Engineer: The target is a bacterial polymerase nucleotidyl transferase domain-containing protein.

Target sequence: MNKKRNSIDCIKIKVAPILKNAGVLNASIFGSFARGEQTETSDVDLLVEFPQGKTLFDLVDLKMRLEEVLGTRVDVVTPNALSPKLLPFIQNELIPIL

Starting nanobody, numbered sequentially along the chain: DVQLVESGGGSVQAGGSLRLSCAASGKGSRVKEMGWFRQAPGKEREGVAAGDFETGSTYYADSVKGRFTVSLDNAENTVYLQMNSLKPEDTALYYCAAEIIHRLSGGQPIDKIYWGQGTQVTVSS

The two are predicted to dock like this:
């Protein structure tokens, strides 16, 4: 387990190749990392836009690759999970990484 | 909170059969997909079989096609794996996984992957 905390810049560098290899169309950090409120136990929250036809196999593989490289839990959220109530809270905090 | 409970693992001789089941529980959850993954010692976790609750589509790893059948019970948020013609190379810890839309306090939906604790399948020669 890596002892160092992941910075946003470190996250971008580590995950960008993985996201590109998985065919991700767009990705952003949100949540505690985007707000600068993260702790050592905080999950990394990513909003990820997949091409159509991606499966649970693809989603699990992406999550596993990301967690390996970051050394922490990663929550992957897709646009289908966004609601009108959630959208105002995260629109201003999205930090593009892809 | 969401829990996945697997059952049905065990030991069997090559050529035998086992049936796994996994139920997702939790109020306010909508299951999108459920499936099975496995991890043998020294190997990465790999997909075995899965199904989409919205479309009814199922799919399989090449190594299990024709031998394993995944089935879904939408009403019970349950996935089954019928494993026939088992081989020693099928020996692994089998995990249930689900992609679930879950609502946080405040009503915000998230689409997350949940995992079971795993059930051991051992196939002897």
């Amino acid at each position: 387990m890596n002892k160092k905390r992941n910075s946003i810049d470190c996250i971008k560098i580590k995950v960008a190749p993985i996201l590109k290899n998985a065919g991700v169309l767009n990705a952003s950090i949100f949540g505690s990392f985007a707000r600068g409120e993260q702790t050592e136990t905080s999950d990394v929250d990513l909003l990820v836009e997949f091409p159509q036809g991606k499966t649970l196999f693809d989603l699990v593989d992406l999550k596993m690759r990301l967690e390996e490289v970051l050394g922490t839990r990663v929550d992957v959220v897709t646009p289908n999970a966004l609601s009108p109530k959630l959208l105002p809270f995260i629109q201003n905090e999205l930090i593009p990484i892809l | 909170d969401v829990q996945l409970v697997e059952s049905g693992g065990g030991s069997v001789q090559a050529g035998g059969s086992l049936r796994l089941s996994c139920a997702a529980s939790g109020k306010g959850s909508r299951v999108k997909e459920m499936g099975w993954f496995r991890q043998a010692p020294g190997k990465e976790r790999e997909g075995v079989a899965a199904g989409d609750f919205e479309t009814g589509s199922t799919y399989y790893a090449d190594s299990v096609k024709g031998r394993f059948t995944v089935s879904l019970d939408n009403a019970e948020n349950t996935v089954y794996l019928q494993m026939n013609s088992l081989k020693p190379e099928d020996t692994a810890l089998y995990y249930c996984a689900a992609e679930i839309i879950h609502r946080l306090s405040g009503g915000q939906p998230i689409d997350k992957i949940y995992w079971g604790q795993g059930t051991q399948v051992t196939v002897s020669s």

All structures and effects of sequence changes here are inferred from computational predictions rather than measured.

What does Gly106Glu + Pro109Glu do in the binder's CDR3?

Analyst: It is predicted to stabilize the complex, and this mutant becomes the parent. Position 106 has no lasting contact with the target before or after. Pro109 grazes target Ala81, Ser83 and Leu86, while Glu109 grazes Thr78 and Ala81. Such faint contacts don't explain the gain, and neither replacement can be credited alone.

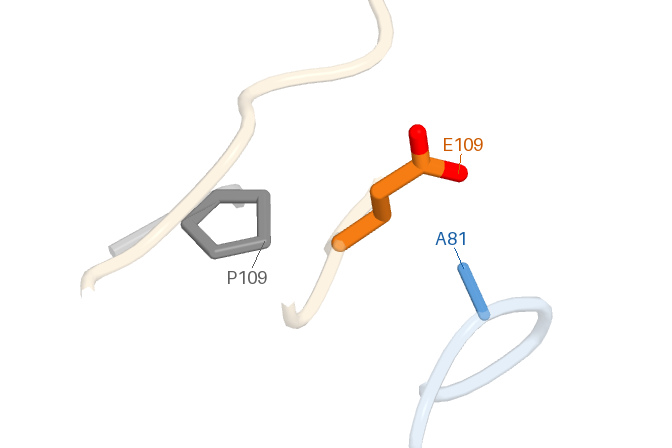
Pro109Glu near target Ala81, with the old binder laid onto the new pose, the old side chain gray, the new one orange and the target blue. These views use one predicted model apiece and draw its polar contacts as dashes; a bond that most other predictions lack is treated as absent in the text.

Engineer: What about Tyr59Val in CDR2 with Ala97Ile in CDR3?

Analyst: Predicted binding is weaker, so the parent stays. Tyr59 rests against target Thr55 and Phe57 and hydrogen-bonds to the Leu56 backbone; valine keeps only Phe57. Ile97 packs against target Leu56, Phe57 and Val60, where alanine only brushed Leu56, but binder Glu33 loses its hydrogen bond to Leu56 and binder Phe37 its packing there. The disruption around Leu56 may outweigh the added hydrophobic contact.

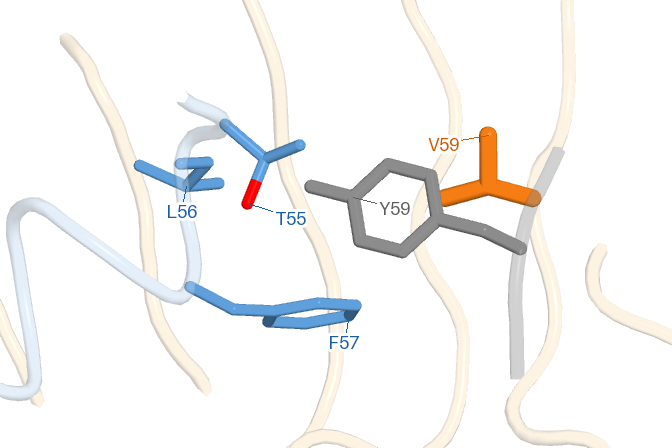
Tyr59Val beside target Thr55, Leu56 and Phe57.

Engineer: How does Leu104Arg in CDR3 fare?

Analyst: This mutant is predicted to bind worse and is dropped. Neither side chain holds a contact with the target, but binder Asp111 loses its backbone hydrogen bond to target Thr78. That suggests an indirect effect on how the loop lies.

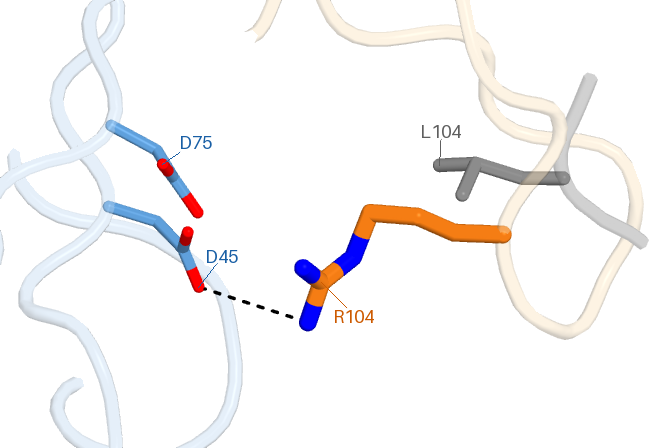
Leu104Arg with target Asp45 and Asp75, the old binder laid onto the new pose.

Engineer: And Glu106Val, in the same loop?

Analyst: Predicted binding is about the same, so Glu106 stays. Neither residue engages the target steadily, which may be why a charged and a hydrophobic side chain serve equally well.

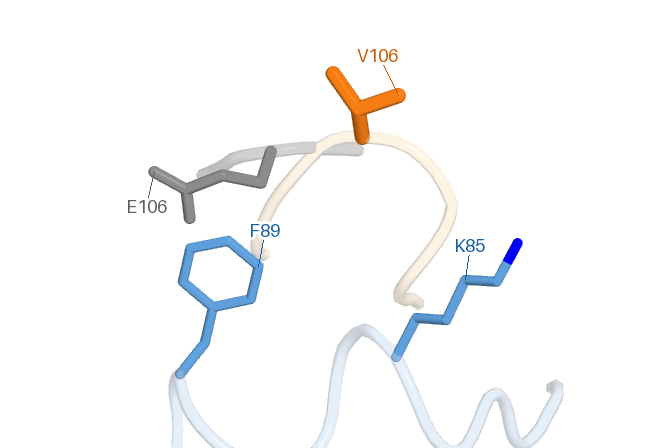
Glu106Val with target Lys85 and Phe89.

Engineer: What happens with Glu99Val + Glu109Phe, both in CDR3?

Analyst: The complex is predicted to be about as stable, and the parent is kept. Phe109 lies against target Asn80 and Leu82, with backbone hydrogen bonds to Asn80 and Ser83. Binder Gln108 moves from target Leu86 to Pro88, and binder Ile110 reaches Leu87. However, Glu99's packing against target Leu59 gives way to valine's glancing contact with Leu56 and Leu59. The effects may cancel, or both may be small.

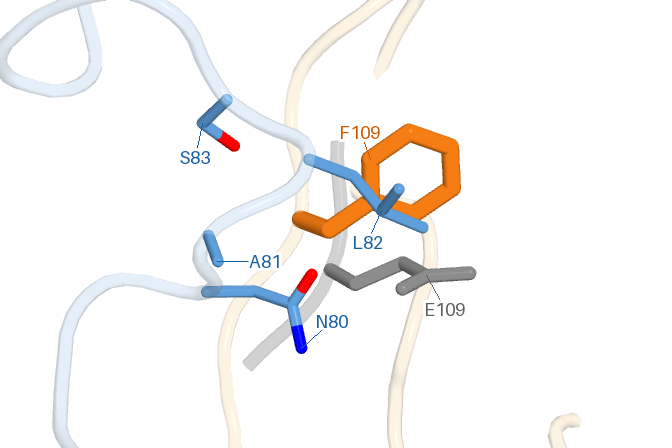
Glu109Phe with target Asn80, Ala81, Leu82 and Ser83.

Engineer: What does Tyr59Arg + Leu104Trp give?

Analyst: Predicted binding hardly changes, and neither replacement is carried forward. Arg59 still lies against target Thr55 and Phe57 but lacks tyrosine's hydrogen bond to Leu56. The large Trp104 ring reaches target Leu47 and Ile90, which leucine did not. Binder Ala50 also gains contact with target Phe57, and binder Ile110 with Thr78.

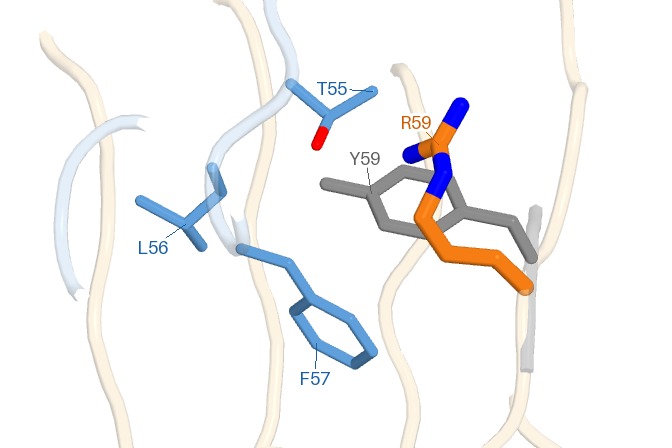
Tyr59Arg beside target Thr55, Leu56 and Phe57.

Engineer: And Tyr59Arg by itself?

Analyst: Alone, it is predicted to destabilize the complex and is set aside. The pose shifts, and Arg59 retains only target Thr55. Target Leu56 loses its hydrogen bonds from binder positions 59 and 33 and its packing with binder Phe37. New contacts, including a salt bridge from binder Arg45 to target Glu68, don't make up for this. By comparison, Trp104 appears to compensate for the arginine in the previous mutant.

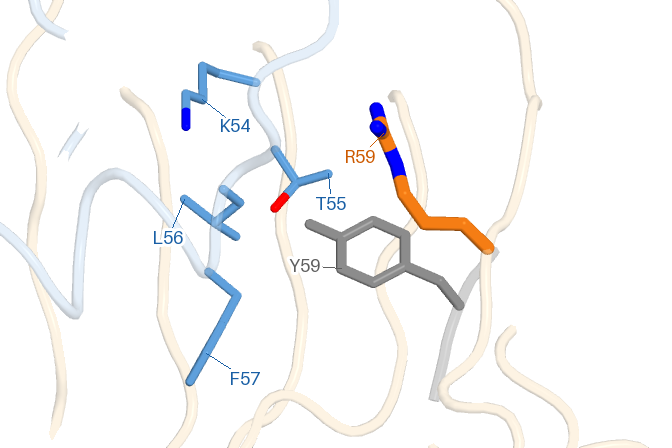
Tyr59Arg with target Lys54, Thr55, Leu56 and Phe57.

Engineer: What about Asp111Ser in CDR3?

Analyst: Predicted binding is stronger, making this the new parent. Serine preserves the backbone-to-backbone hydrogen bond with target Thr78 and adds a side-chain bond to the same residue. The benefit could come from that bond, or simply from having a smaller, uncharged residue where the chains meet closely, since a carboxylate is costly to shield from water.

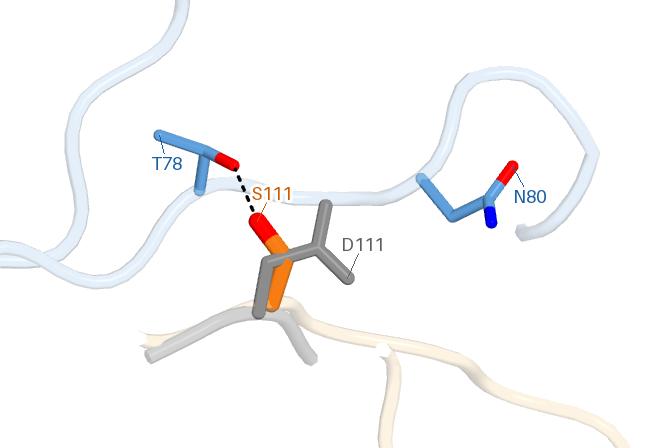
Asp111Ser beside target Thr78 and Asn80.

Engineer: How does Gly28Asn + Gln108Val compare with that parent?

Analyst: It is predicted to bind about equally well and isn't adopted. Position 28, in CDR1, makes no stable contact either way. In CDR3, Val108 keeps glutamine's packing against target Leu86 but cannot supply its hydrogen bond to that residue's backbone, so the bond seems dispensable.

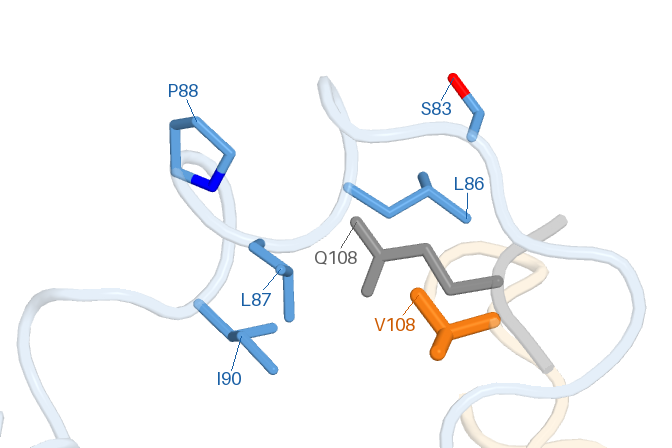
Gln108Val with target Ser83, Leu86, Leu87, Pro88 and Ile90.

Engineer: And Gln108Ile?

Analyst: Predicted stability is again much the same, so Gln108 remains. Isoleucine also sits against target Leu86 without the hydrogen bond. A salt bridge appears between binder Lys112 and target Asp75, with no evident net benefit.

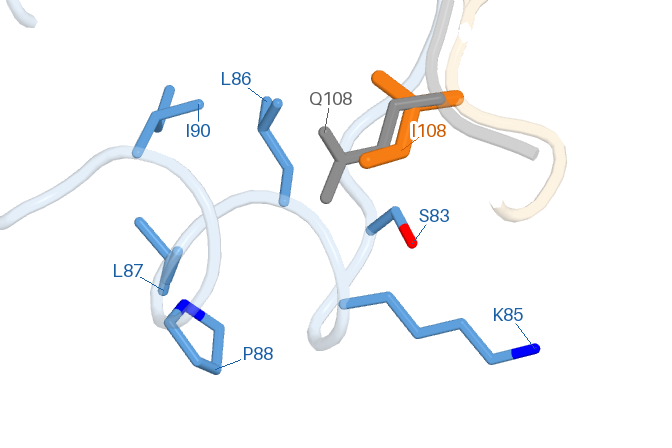
Gln108Ile with target Ser83, Lys85, Leu86, Leu87, Pro88 and Ile90.

Engineer: What comes of Arg30Ser + Tyr59Trp?

Analyst: The mutant is predicted to bind worse, and the parent stands. In CDR1, Ser30 gives up arginine's marginal contact with target Asn80. Trp59 touches target Thr55 but loses the Phe57 packing and Leu56 hydrogen bond. The bridge from binder Lys112 to target Asp75 forms here too. The bulkier ring may fit poorly, though its effect isn't separated from that of Ser30.

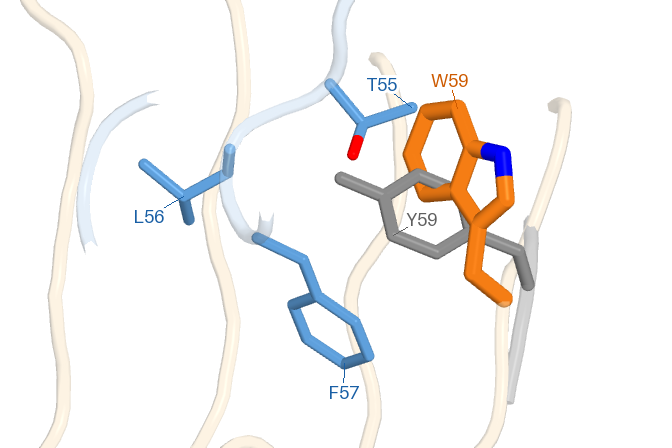
Tyr59Trp beside target Thr55, Leu56 and Phe57.

Engineer: What about Glu99Leu + Ser111Ala?

Analyst: This pair is predicted to bind better and becomes the parent. Leu99 packs against target Leu59 as glutamate did, but without placing a charge by that hydrophobic side chain. Ala111 keeps the backbone hydrogen bond to target Thr78, and binder Lys112 gains the salt bridge to Asp75. Serine's hydroxyl bond is gone, so it appears unnecessary. Either replacement, or both, could account for the gain.

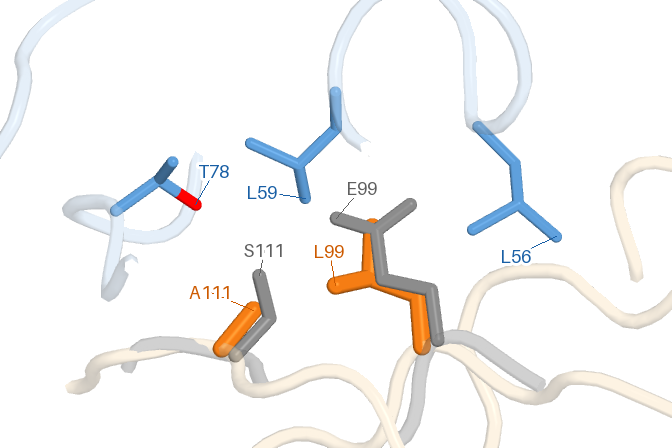
Glu99Leu + Ser111Ala with target Leu56, Leu59 and Thr78.

Engineer: How does Glu33Gln + Gln108Val do?

Analyst: Predicted binding is level with the parent, which is retained. In CDR1, Gln33 preserves the packing and backbone hydrogen bond at target Leu56 and adds Thr55, so that bond apparently needs no charge. Val108 leaves target Leu86 and only skims Leu82. Binder Lys32 gains a hydrogen bond to target Asn80, while binder Ala50 loses Phe57.

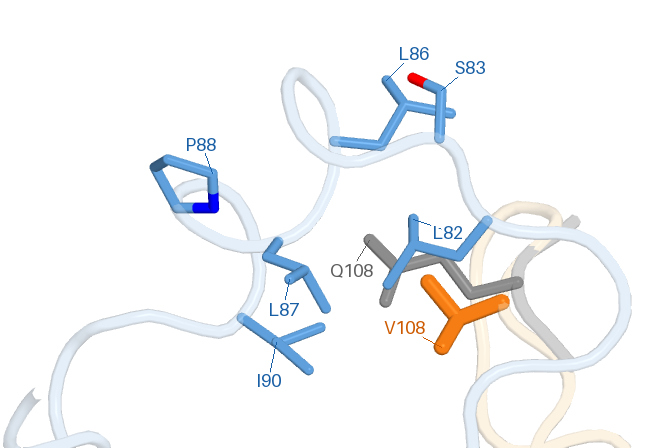
Gln108Val with target Leu82, Ser83, Leu86, Leu87, Pro88 and Ile90.

Engineer: And Glu33Asp + Tyr59Asn?

Analyst: There is little predicted difference, and the parent stays. The shorter Asp33 still touches target Leu56, and Asn59 touches Thr55, but both lose their hydrogen bonds to the Leu56 backbone, and position 59 loses Phe57. The contacts don't explain why this is tolerated. It does caution against blaming the earlier setbacks on those bonds alone.

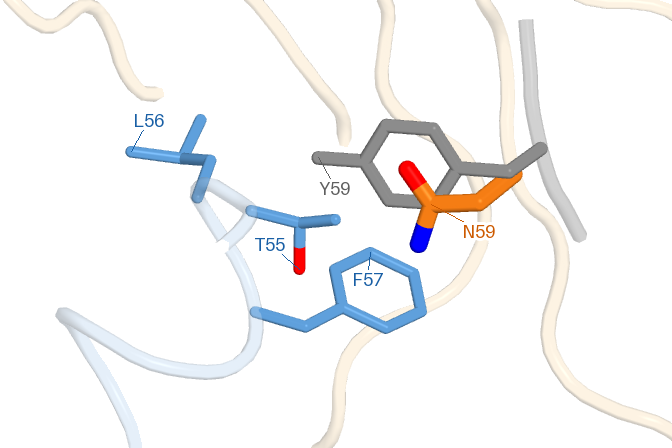
Tyr59Asn beside target Thr55, Leu56 and Phe57.

Engineer: What does Ile101Tyr do in CDR3?

Analyst: It leaves predicted stability essentially unchanged and isn't kept. Tyrosine rests against target Asn80 just as isoleucine does. Binder Gln108 picks up target Pro84 and Lys85, while binder Lys112 loses its bridge to Asp75, so the larger ring seems merely to redistribute contacts.

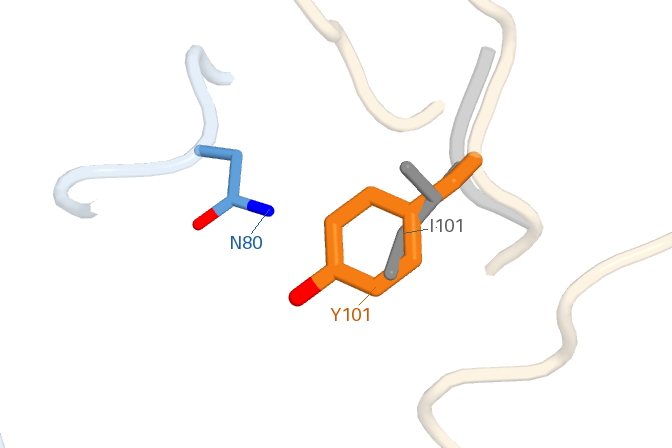
Ile101Tyr beside target Asn80.

Engineer: What about Leu99Asp?

Analyst: It is predicted to bind about as well, and Leu99 stays. Packing against target Leu59 fades to light contact with Leu56, Leu59 and Thr78, and binder Ala50 loses target Phe57. Since an acid is tolerated, removing the charge at 99 is a doubtful explanation for the earlier gain. That hints at a role for Ala111 without isolating it.

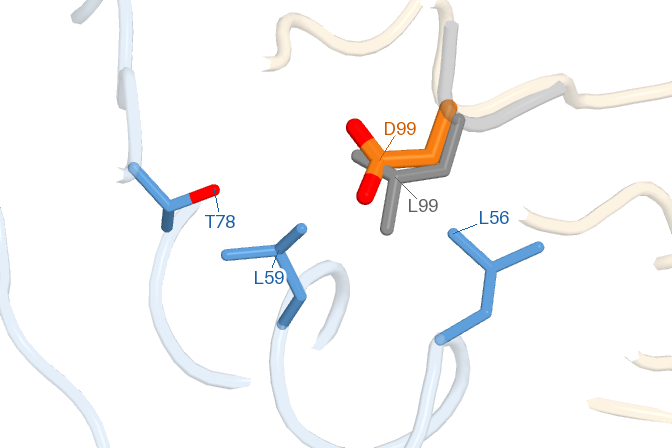
Leu99Asp with target Leu56, Leu59 and Thr78.

Engineer: And Glu33Met + Gly107Arg?

Analyst: The pair is predicted to destabilize the complex and is discarded. Met33 keeps contact with target Leu56 but loses the backbone hydrogen bond. In CDR3, Arg107 just brushes target Ser83, where glycine had no steady contact, and binder Lys32 gains a hydrogen bond to Asn80. Asp33 also lacked the Leu56 bond without a net penalty, so the cost may lie in lost polarity at 33 or lost flexibility at 107.

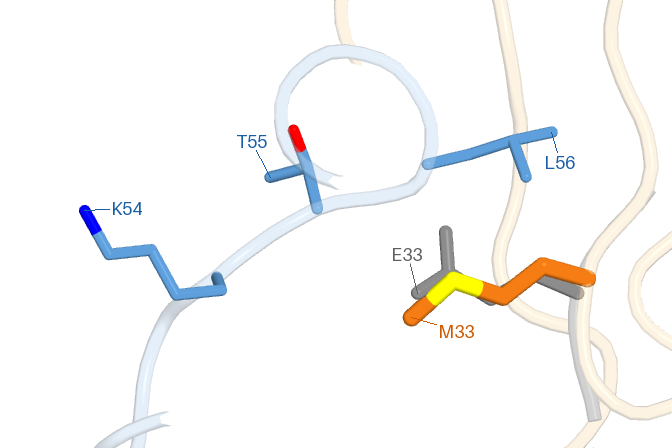
Glu33Met with target Lys54, Thr55 and Leu56.

Engineer: Which design comes out best overall?

Analyst: It carries Glu99Leu + Gly106Glu + Pro109Glu + Asp111Ala. It is predicted to bind far better than the starting nanobody, and its interface is modelled with confidence.

Final sequence: DVQLVESGGGSVQAGGSLRLSCAASGKGSRVKEMGWFRQAPGKEREGVAAGDFETGSTYYADSVKGRFTVSLDNAENTVYLQMNSLKPEDTALYYCAALIIHRLSEGQEIAKIYWGQGTQVTVSS

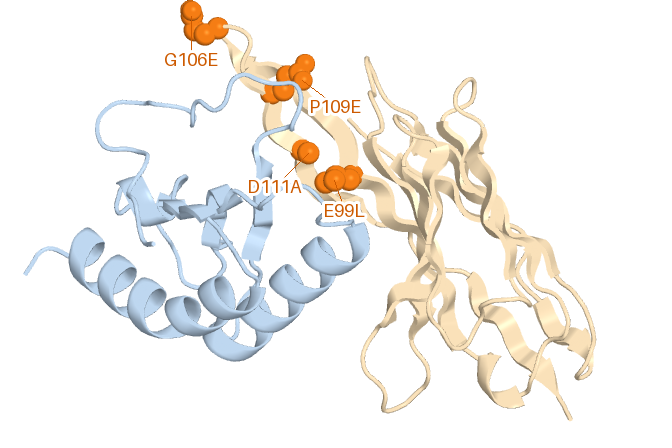
The whole final complex, with the target pale blue, the binder pale orange and side chains that differ from the start as orange spheres.

Engineer: So what does this target want from a binder?

Analyst: The predictions favor hydrophobic cover for the target's helical patch of Leu56, Phe57, Leu59 and Val60. Binder framework residues Phe37 and Trp115 provide it along with Ala50, Tyr59, Leu99 and Ile113, while binder Glu44 forms a salt bridge with target Arg65. Of these, only positions 59 and 99 are varied. Tyrosine is the safest choice at 59, whereas 99 accepts leucine or aspartate. At binder position 33, beside target Leu56, polar side chains are tolerated.

They also favor CDR3 running closely along the target from Asp75 to Asn80, with backbone hydrogen bonds from binder Ala111 to Thr78 and from binder Glu109 to Asn80. The clearest side-chain preference is for a small, uncharged residue at 111, while 101, 106 and 108 tolerate the alternatives tried.

In the binder, the predictions argue against aspartate at 111 and a lone arginine replacement at 59 or 104. Valine or tryptophan at 59, Ile97, Ser30, Met33 and Arg107 are suspect, though each appears only in a pair. Extra contacts alone often bring no predicted gain, so preserving both the hydrophobic cover and the backbone pairing looks more useful than adding bulk.